The starting design was an antibody Fv set against a HicB family antitoxin from a type II toxin-antitoxin system of Pseudomonadota. Its CDR-H3 lay between a strand and a helix of the target, flanked by CDR-H2 and the light-chain loops. All structures and binding effects described here came from computation rather than measurement.

Target sequence: MMFDYPVTLTPDDGTVLVTFADVPEAITFGADEEEALLNAIDALETGLSFYIDARKPLPAASEPAAG

Starting design: VH: QVQLVQSGAEVKKPGASVKVSCKASGYTFTRYLLSWVRQAPGQGLEWMGWISLDRGYTSYNQKLQGRVTMTTDTSTSTAYMELRSLRSDDTAVYYCARAERHLPDTLYYWGQGTLVTVSS VL: DIVMTQSPDSLAVSLGERATINCKSSQSYIDTGGIELLVTWYQQKPGQPPKLLIYWTDMRASGVPDRFSGSGSGTDFTLTISSLQAEDVAVYYCQSWYGRRATFGQGTKLEIK

Co-folded model of the target and the binder:
Amino acid sequence: MMFDYPVTLTPDDGTVLVTFADVPEAITFGADEEEALLNAIDALETGLSFYIDARKPLPAASEPAAG
Amino acid sequence: QVQLVQSGAEVKKPGASVKVSCKASGYTFTRYLLSWVRQAPGQGLEWMGWISLDRGYTSYNQKLQGRVTMTTDTSTSTAYMELRSLRSDDTAVYYCARAERHLPDTLYYWGQGTLVTVSS
Amino acid sequence: DIVMTQSPDSLAVSLGERATINCKSSQSYIDTGGIELLVTWYQQKPGQPPKLLIYWTDMRASGVPDRFSGSGSGTDFTLTISSLQAEDVAVYYCQSWYGRRATFGQGTKLEIK
């Protein structure tokens, strides 16, 4: 299944913070935007797996923010 | 089975440094994030910082910034927390705790704690 | 950084009765992207490390009895023990993650009345 959740990348303290408005449980980092996006995929899969393991519905996806 | 085993108790004088180790077993070391949390006698929990075990990214409590360094040694599956310029109010039990790399607030497994006593 | 304030600092509850512990944050958002605040609850018994009870505000950790539940949103969060058992005597901590950092509440001591 394809995951289509908006992601926010925020430069912070020499790294790039990754957050998801619809999956606030998932937080990760990368050294730059490219690494941050790769980590974002793994972070989202990990976060959603906990919903599946708890037998909870997946969070609804919002529309992407500007950009 | 997942285990986090910490180094033994230490007694230090003010101005010294301490380095506490946390050795992991029973899981793949690099997939996780390790937090350090301390607790002064009779007091609550204080988050000190975390380190990502894959790349060594860190984030520290602002109150401790400049005095704390967290490192890892992946060949031995061991994390370290070093606190410098010790003061008497650094007397505490120091815990390591593990979370999923990308789910940092889910501290499922904790070390047994390491008492550090700072006395003149 | 965010401040997490628990109330009460201590409480005594009779066996089998409901215990309620509150946690209030100084902010309702993570500054980056408007991320909703989530609260984690830990139980700590004397001489032991903390134990994860509730994560993501309302998810029970594995092995945690059904009498424990979490709820809340915005700035106000609650841990509820629906029917207190003797083994529930402990100090309870809330924690929240804010940006790259975490903050614990000051703790709430729960005793048998």

Residues are numbered sequentially along each chain, with H: and L: marking the binder's heavy and light chains; unprefixed residues belong to the target. H:His102 and H:Leu103 sat centrally against the helix bearing Asp42 and Phe50, while H:Arg55, H:Arg101 and L:Asp58 formed salt bridges with Glu35, Asp42 and Lys56, respectively. Each variant was built on, and compared with, the best design so far, termed the template.

The first variant changed H:Pro104 to Asn and H:Tyr108 to Val in CDR-H3, where the proline rested on Ile27 and the tyrosine grazed Phe50. One would expect it to bind about as tightly as the template. The asparagine kept Ile27 and hydrogen-bonded to the Pro24 backbone, but neighbouring packing was lost, perhaps cancelling any gain.

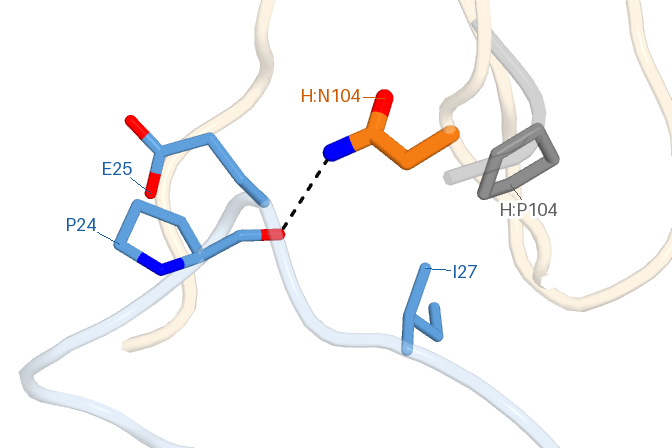
H:Pro104 to Asn beside Pro24, Glu25 and Ile27, with the old side chain gray, the new one orange and target residues blue. These views use one predicted model apiece and draw its polar contacts as dashes; a bond that most other predictions lack is treated as absent in the text.

Next came H:Arg101 to His, H:His102 to Gln, L:Thr32 to His and L:Trp97 to Val. The arginine paired with Asp42, and the histidine hydrogen-bonded to Ile27, Thr28 and Asp42; the threonine brushed Thr10 and the tryptophan lay against Ile27. This variant was a weaker predicted binder. It yielded no reliable pose, so disruption of the central polar contacts was only a possible cause.

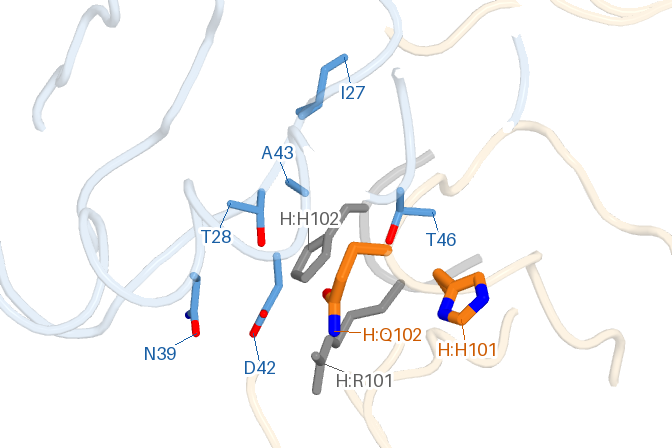
H:Arg101 to His and H:His102 to Gln, with Ile27, Thr28, Asn39 and Asp42.

Another variant combined H:Arg31 to Tyr, L:Asp58 to Ile and L:Gly99 to Asp. These residues had, respectively, hydrogen-bonded to Thr46, paired with Lys56 and skimmed Leu17 and Ile27. The set was predicted to be detrimental to binding. Its placement was too uncertain to reveal which substitution mattered.

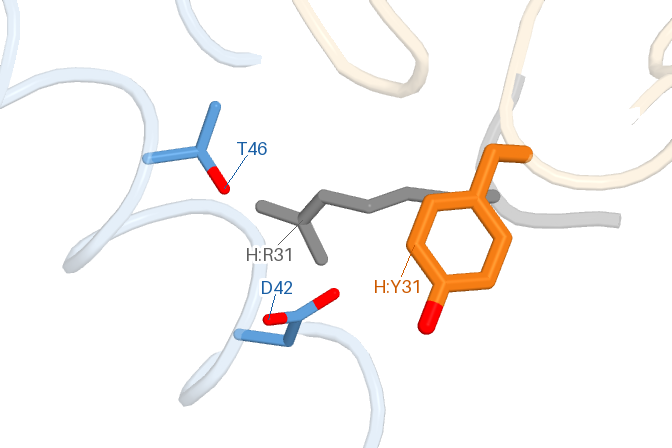
H:Arg31 to Tyr, with Asp42 and Thr46.

H:Leu103 to Phe altered a CDR-H3 residue nestled among Glu25, Ala26, Thr46, Gly47 and Phe50. One would expect this variant to bind more tightly, and it became the template. The ring touched the same residues and probably filled the hollow over Gly47 more completely, outweighing lost light-chain contacts that included the Lys56 salt bridge.

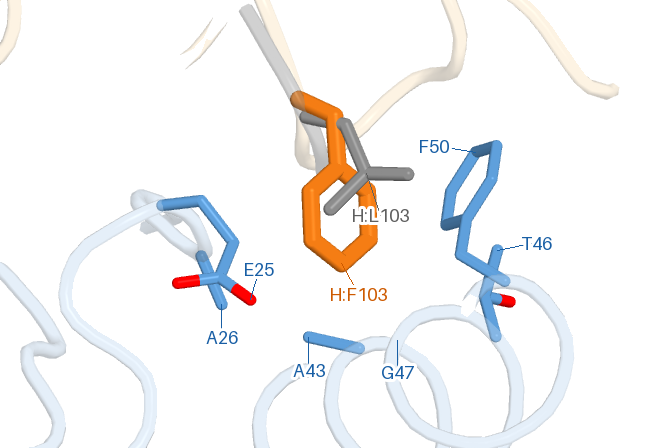
H:Leu103 to Phe among Ala26, Ala43, Thr46, Gly47 and Phe50.

H:Arg101 to Gly, L:Leu38 to Phe and L:Trp97 to Phe followed. The arginine now only grazed Ile27 and Asn39, the leucine covered Pro24 and Glu25, and the tryptophan met Ile27. Predicted binding was essentially unchanged. The pose shifted, with L:Phe38 keeping its partners, L:Phe97 meeting Phe29 and H:Arg55 trading its Glu35 salt bridge for Asp32 and Glu34. The arginine at H:101 thus seemed dispensable in this setting.

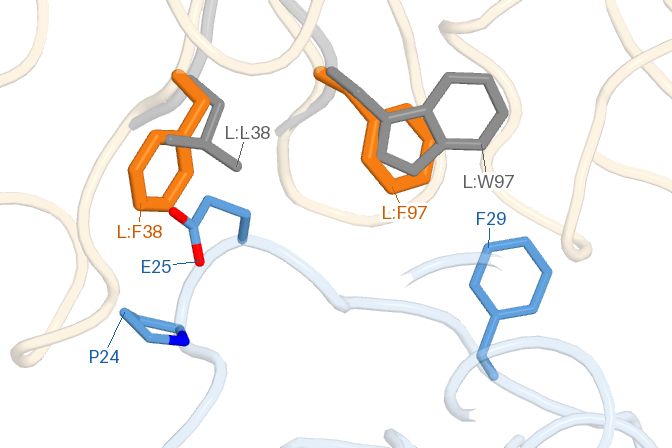
L:Leu38 to Phe and L:Trp97 to Phe near Pro24, Glu25 and Phe29, with the old binder superimposed on the new pose.

L:Ile35 to Gln and L:Leu38 to Phe in CDR-L1 were then joined with L:Arg100 to Lys in CDR-L3. The isoleucine touched Thr19, the leucine Pro24 and Glu25, and the arginine hydrogen-bonded to Thr15 and the Asp12 backbone. The combination was predicted to benefit binding, and all three were carried forward. The glutamine hydrogen-bonded to the Phe20 backbone, the phenylalanine retained the leucine's contacts, and the lysine paired with Asp12 while lying against Phe29. Better polar pairing may have helped, though no substitution was isolated.

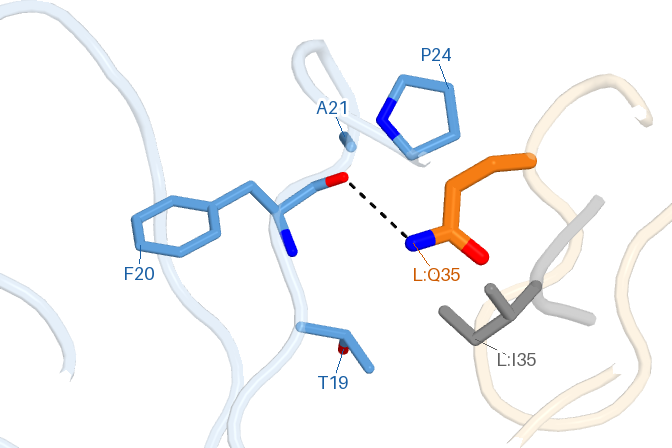
L:Ile35 to Gln, with Thr19, Phe20, Ala21 and Pro24.

The next variant carried H:Tyr57 to Thr, H:His102 to Gln and L:Met59 to Ala. The tyrosine covered Thr15, Phe29 and Gly30 and bonded to the Ala31 backbone, the histidine linked strand and helix, and the methionine touched Phe50, Tyr51, Ala54 and Lys56. One would expect much weaker binding. No dependable pose emerged, plausibly because separate anchors were disturbed at once.

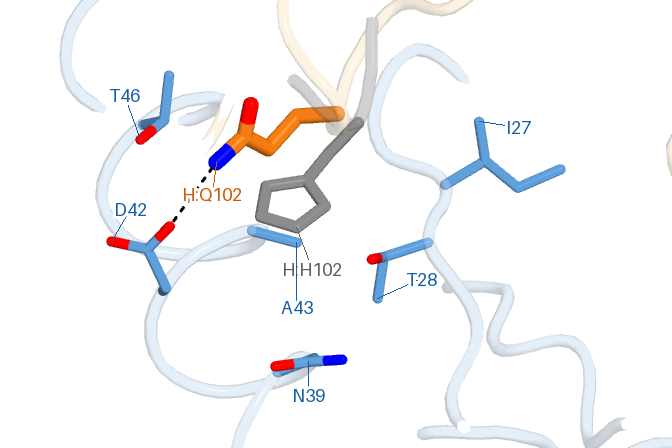
H:His102 to Gln, with Ile27, Thr28, Asn39 and Asp42.

H:Leu33 to Phe, at a CDR-H1 position without a stable contact, was paired with L:Met59 to Phe, facing the helix end around Tyr51. The variant was about the same as the template in predicted binding. H:Phe33 reached Phe29 and L:Phe59 lay on Tyr51, Ala54 and Lys56, but H:Phe103 lost Ala43 and L:Trp56 lost Gly47, suggesting an even exchange.

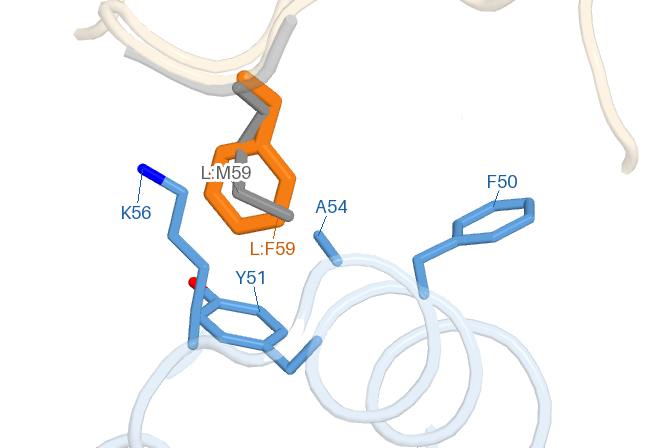
L:Met59 to Phe, with Phe50, Tyr51, Ala54 and Lys56.

In CDR-H2, H:Arg55 to Lys and H:Tyr57 to Trp replaced the partner of Glu35 and the ring bonded to the Ala31 backbone. The pair was predicted to impair binding. Lysine preserved the salt bridge and tryptophan the packing, but the backbone hydrogen bond disappeared, hinting that tyrosine supplied more than bulk.

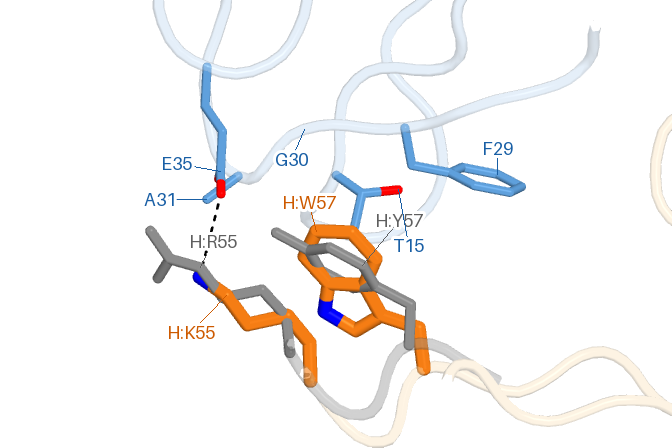
H:Arg55 to Lys and H:Tyr57 to Trp, with Thr15, Phe29, Ala31 and Glu35.

L:Gly99 to Asp and L:Lys100 to Glu changed a glycine skimming Ile27 and the lysine engaging Asp12 and Phe29. One would expect this variant to bind more weakly. Neither acid made a firm contact, and L:Gln35 lost its bond to Phe20. Negative charge probably suited this acidic edge of the target poorly.

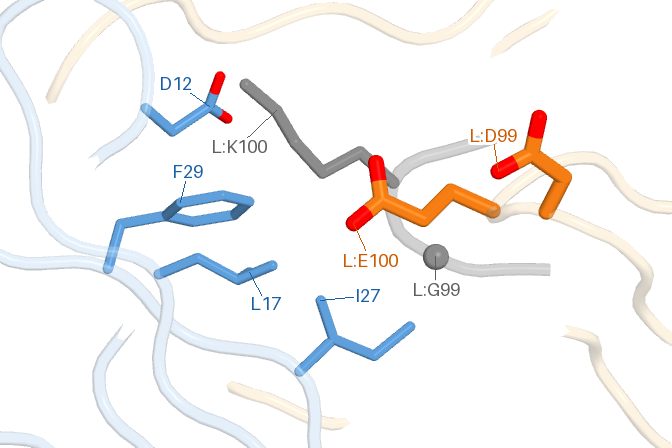
L:Gly99 to Asp and L:Lys100 to Glu, with Asp12, Leu17, Ile27 and Phe29.

H:His102 to Met was tested alone, replacing the side chain that hydrogen-bonded to Thr28 and Asp42 and pressed on Asn39 and Ala43. The variant was a far weaker predicted binder. In a shifted pose, methionine kept the backbone bond to Ile27 and packed among Phe20, Ala26, Ala43 and Leu44, while H:Phe103 lost Ala43 and Thr46. Hydrophobic packing apparently could not replace the polar ring. The earlier glutamine variants were consistent with a specific need for histidine, although both had other changes.

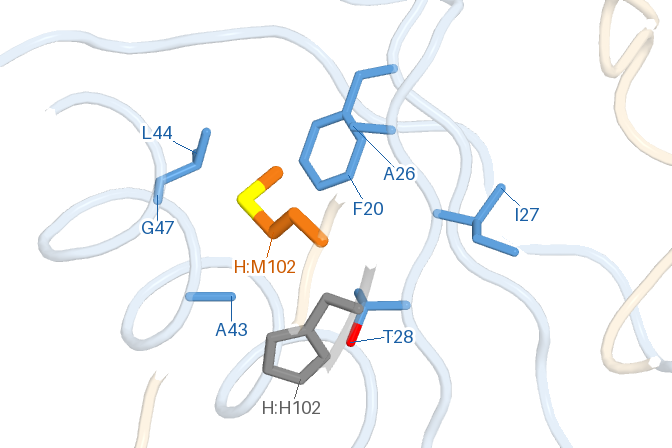
H:His102 to Met, with Phe20, Ala26, Ile27, Thr28, Ala43 and Leu44.

H:Pro104 to Trp, L:Ile30 to Val and L:Met59 to Lys altered residues that rested on Ile27, brushed Pro24 and covered the helix end, respectively. Together they were predicted to be highly detrimental. With no trustworthy pose, crowding by tryptophan and repulsion between the new lysine and Lys56 remained conjectures.

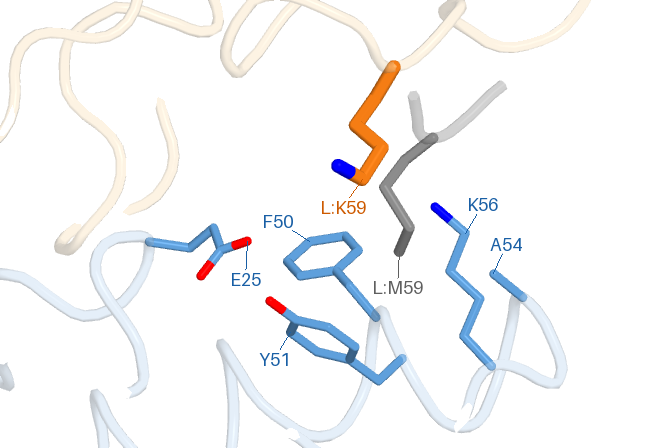
L:Met59 to Lys, with Phe50, Tyr51, Ala54 and Lys56.

L:Met59 to Phe, at that same helix end, was then combined with H:Asp54 to Ser, where the aspartate had no lasting contact. One would expect tighter binding, and this variant became the template. The phenylalanine again covered Tyr51, Ala54 and Lys56, while the serine made no stable contact. Either aromatic packing or removal of a negative charge facing an acidic target could have been responsible.

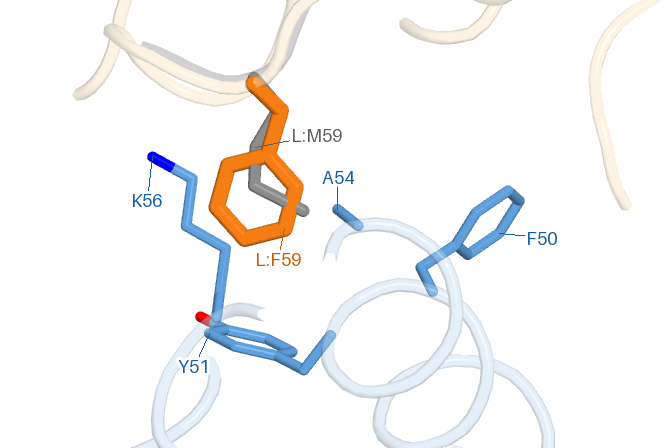
L:Met59 to Phe beside Phe50, Tyr51, Ala54 and Lys56.

H:Leu33 to Phe was next made alone, the leucine still lacking a steady partner. The variant was a weaker predicted binder. The ring reached Phe29, but H:Phe103 exchanged Ala43 for Phe50, and light-chain packing on Leu17 and Phe50 was lost. In these surroundings the added bulk may have unsettled its neighbours, which could also have masked a benefit of L:Phe59 earlier.

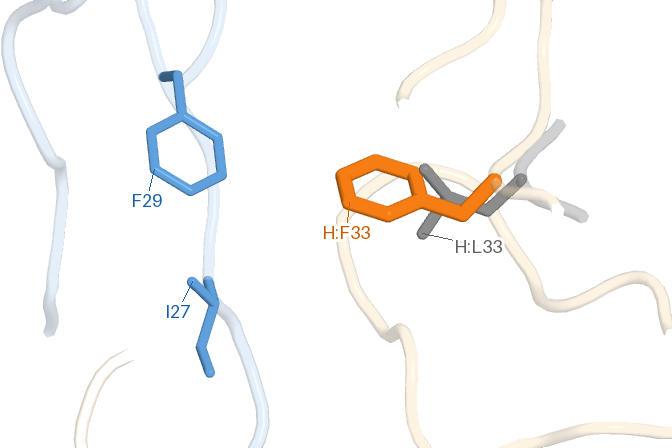
H:Leu33 to Phe near Ile27 and Phe29.

H:Leu33 to Phe was also combined with H:Glu100 to Leu, H:Asp105 to Gln and L:Trp97 to Phe. Of the outgoing residues, only the glutamate had a steady contact, against Phe50. The set was predicted to benefit binding and was retained. Both phenylalanines met Phe29, the leucine lay on Phe50, and the glutamine hydrogen-bonded to the Glu25 backbone. H:Ser54 now bonded to Glu35 and H:Arg55 paired with Asp32, while H:His102 lost its backbone bond to Ile27. Shedding acids and shrinking L:Trp97 may have helped and made room for H:Phe33, but individual contributions were unresolved.

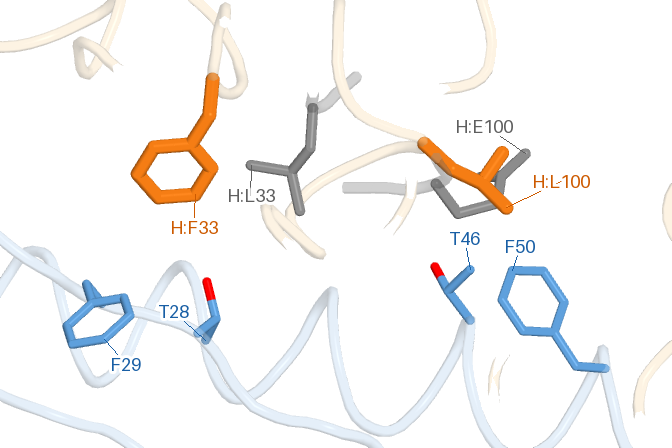
H:Glu100 to Leu and H:Leu33 to Phe, with Thr28, Phe29, Thr46 and Phe50.

This last variant was the best overall, with a confidently modelled interface and far stronger predicted binding than the starting design.

Final design: VH: QVQLVQSGAEVKKPGASVKVSCKASGYTFTRYFLSWVRQAPGQGLEWMGWISLSRGYTSYNQKLQGRVTMTTDTSTSTAYMELRSLRSDDTAVYYCARALRHFPQTLYYWGQGTLVTVSS VL: DIVMTQSPDSLAVSLGERATINCKSSQSYIDTGGQELFVTWYQQKPGQPPKLLIYWTDFRASGVPDRFSGSGSGTDFTLTISSLQAEDVAVYYCQSFYGKRATFGQGTKLEIK

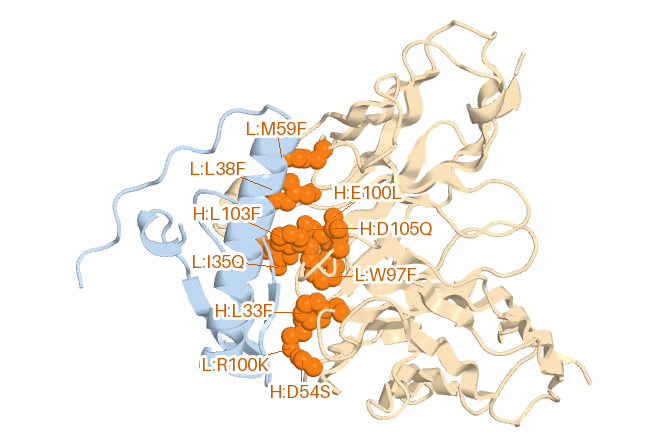
The whole final complex, with the target pale blue, the binder pale orange and side chains differing from the start as orange spheres.

The predictions favored a CDR-H3 core with histidine at H:102, hydrogen-bonding near Asn39 and Asp42, and phenylalanine at H:103 against Ala26 and the helix. These preferences rested on single substitutions. Evidence from combinations supported nonpolar side chains around Phe50 and Tyr51 (H:Leu100, L:Phe59), an aromatic cluster on Phe29 (H:Trp50, H:Phe33, L:Phe97), and a hydrogen-bonding tyrosine at H:57. At the margins, the best design placed basic residues near target acids (H:Arg55, H:Arg101, L:Lys100), L:Asp58 opposite Lys56, and neutral polar groups at H:54 and H:105. The predictions disfavored replacing H:His102, introducing acids into CDR-L3, and enlarging H:33 on its own; variants with alanine or lysine at L:59 also fared poorly, though always alongside other changes.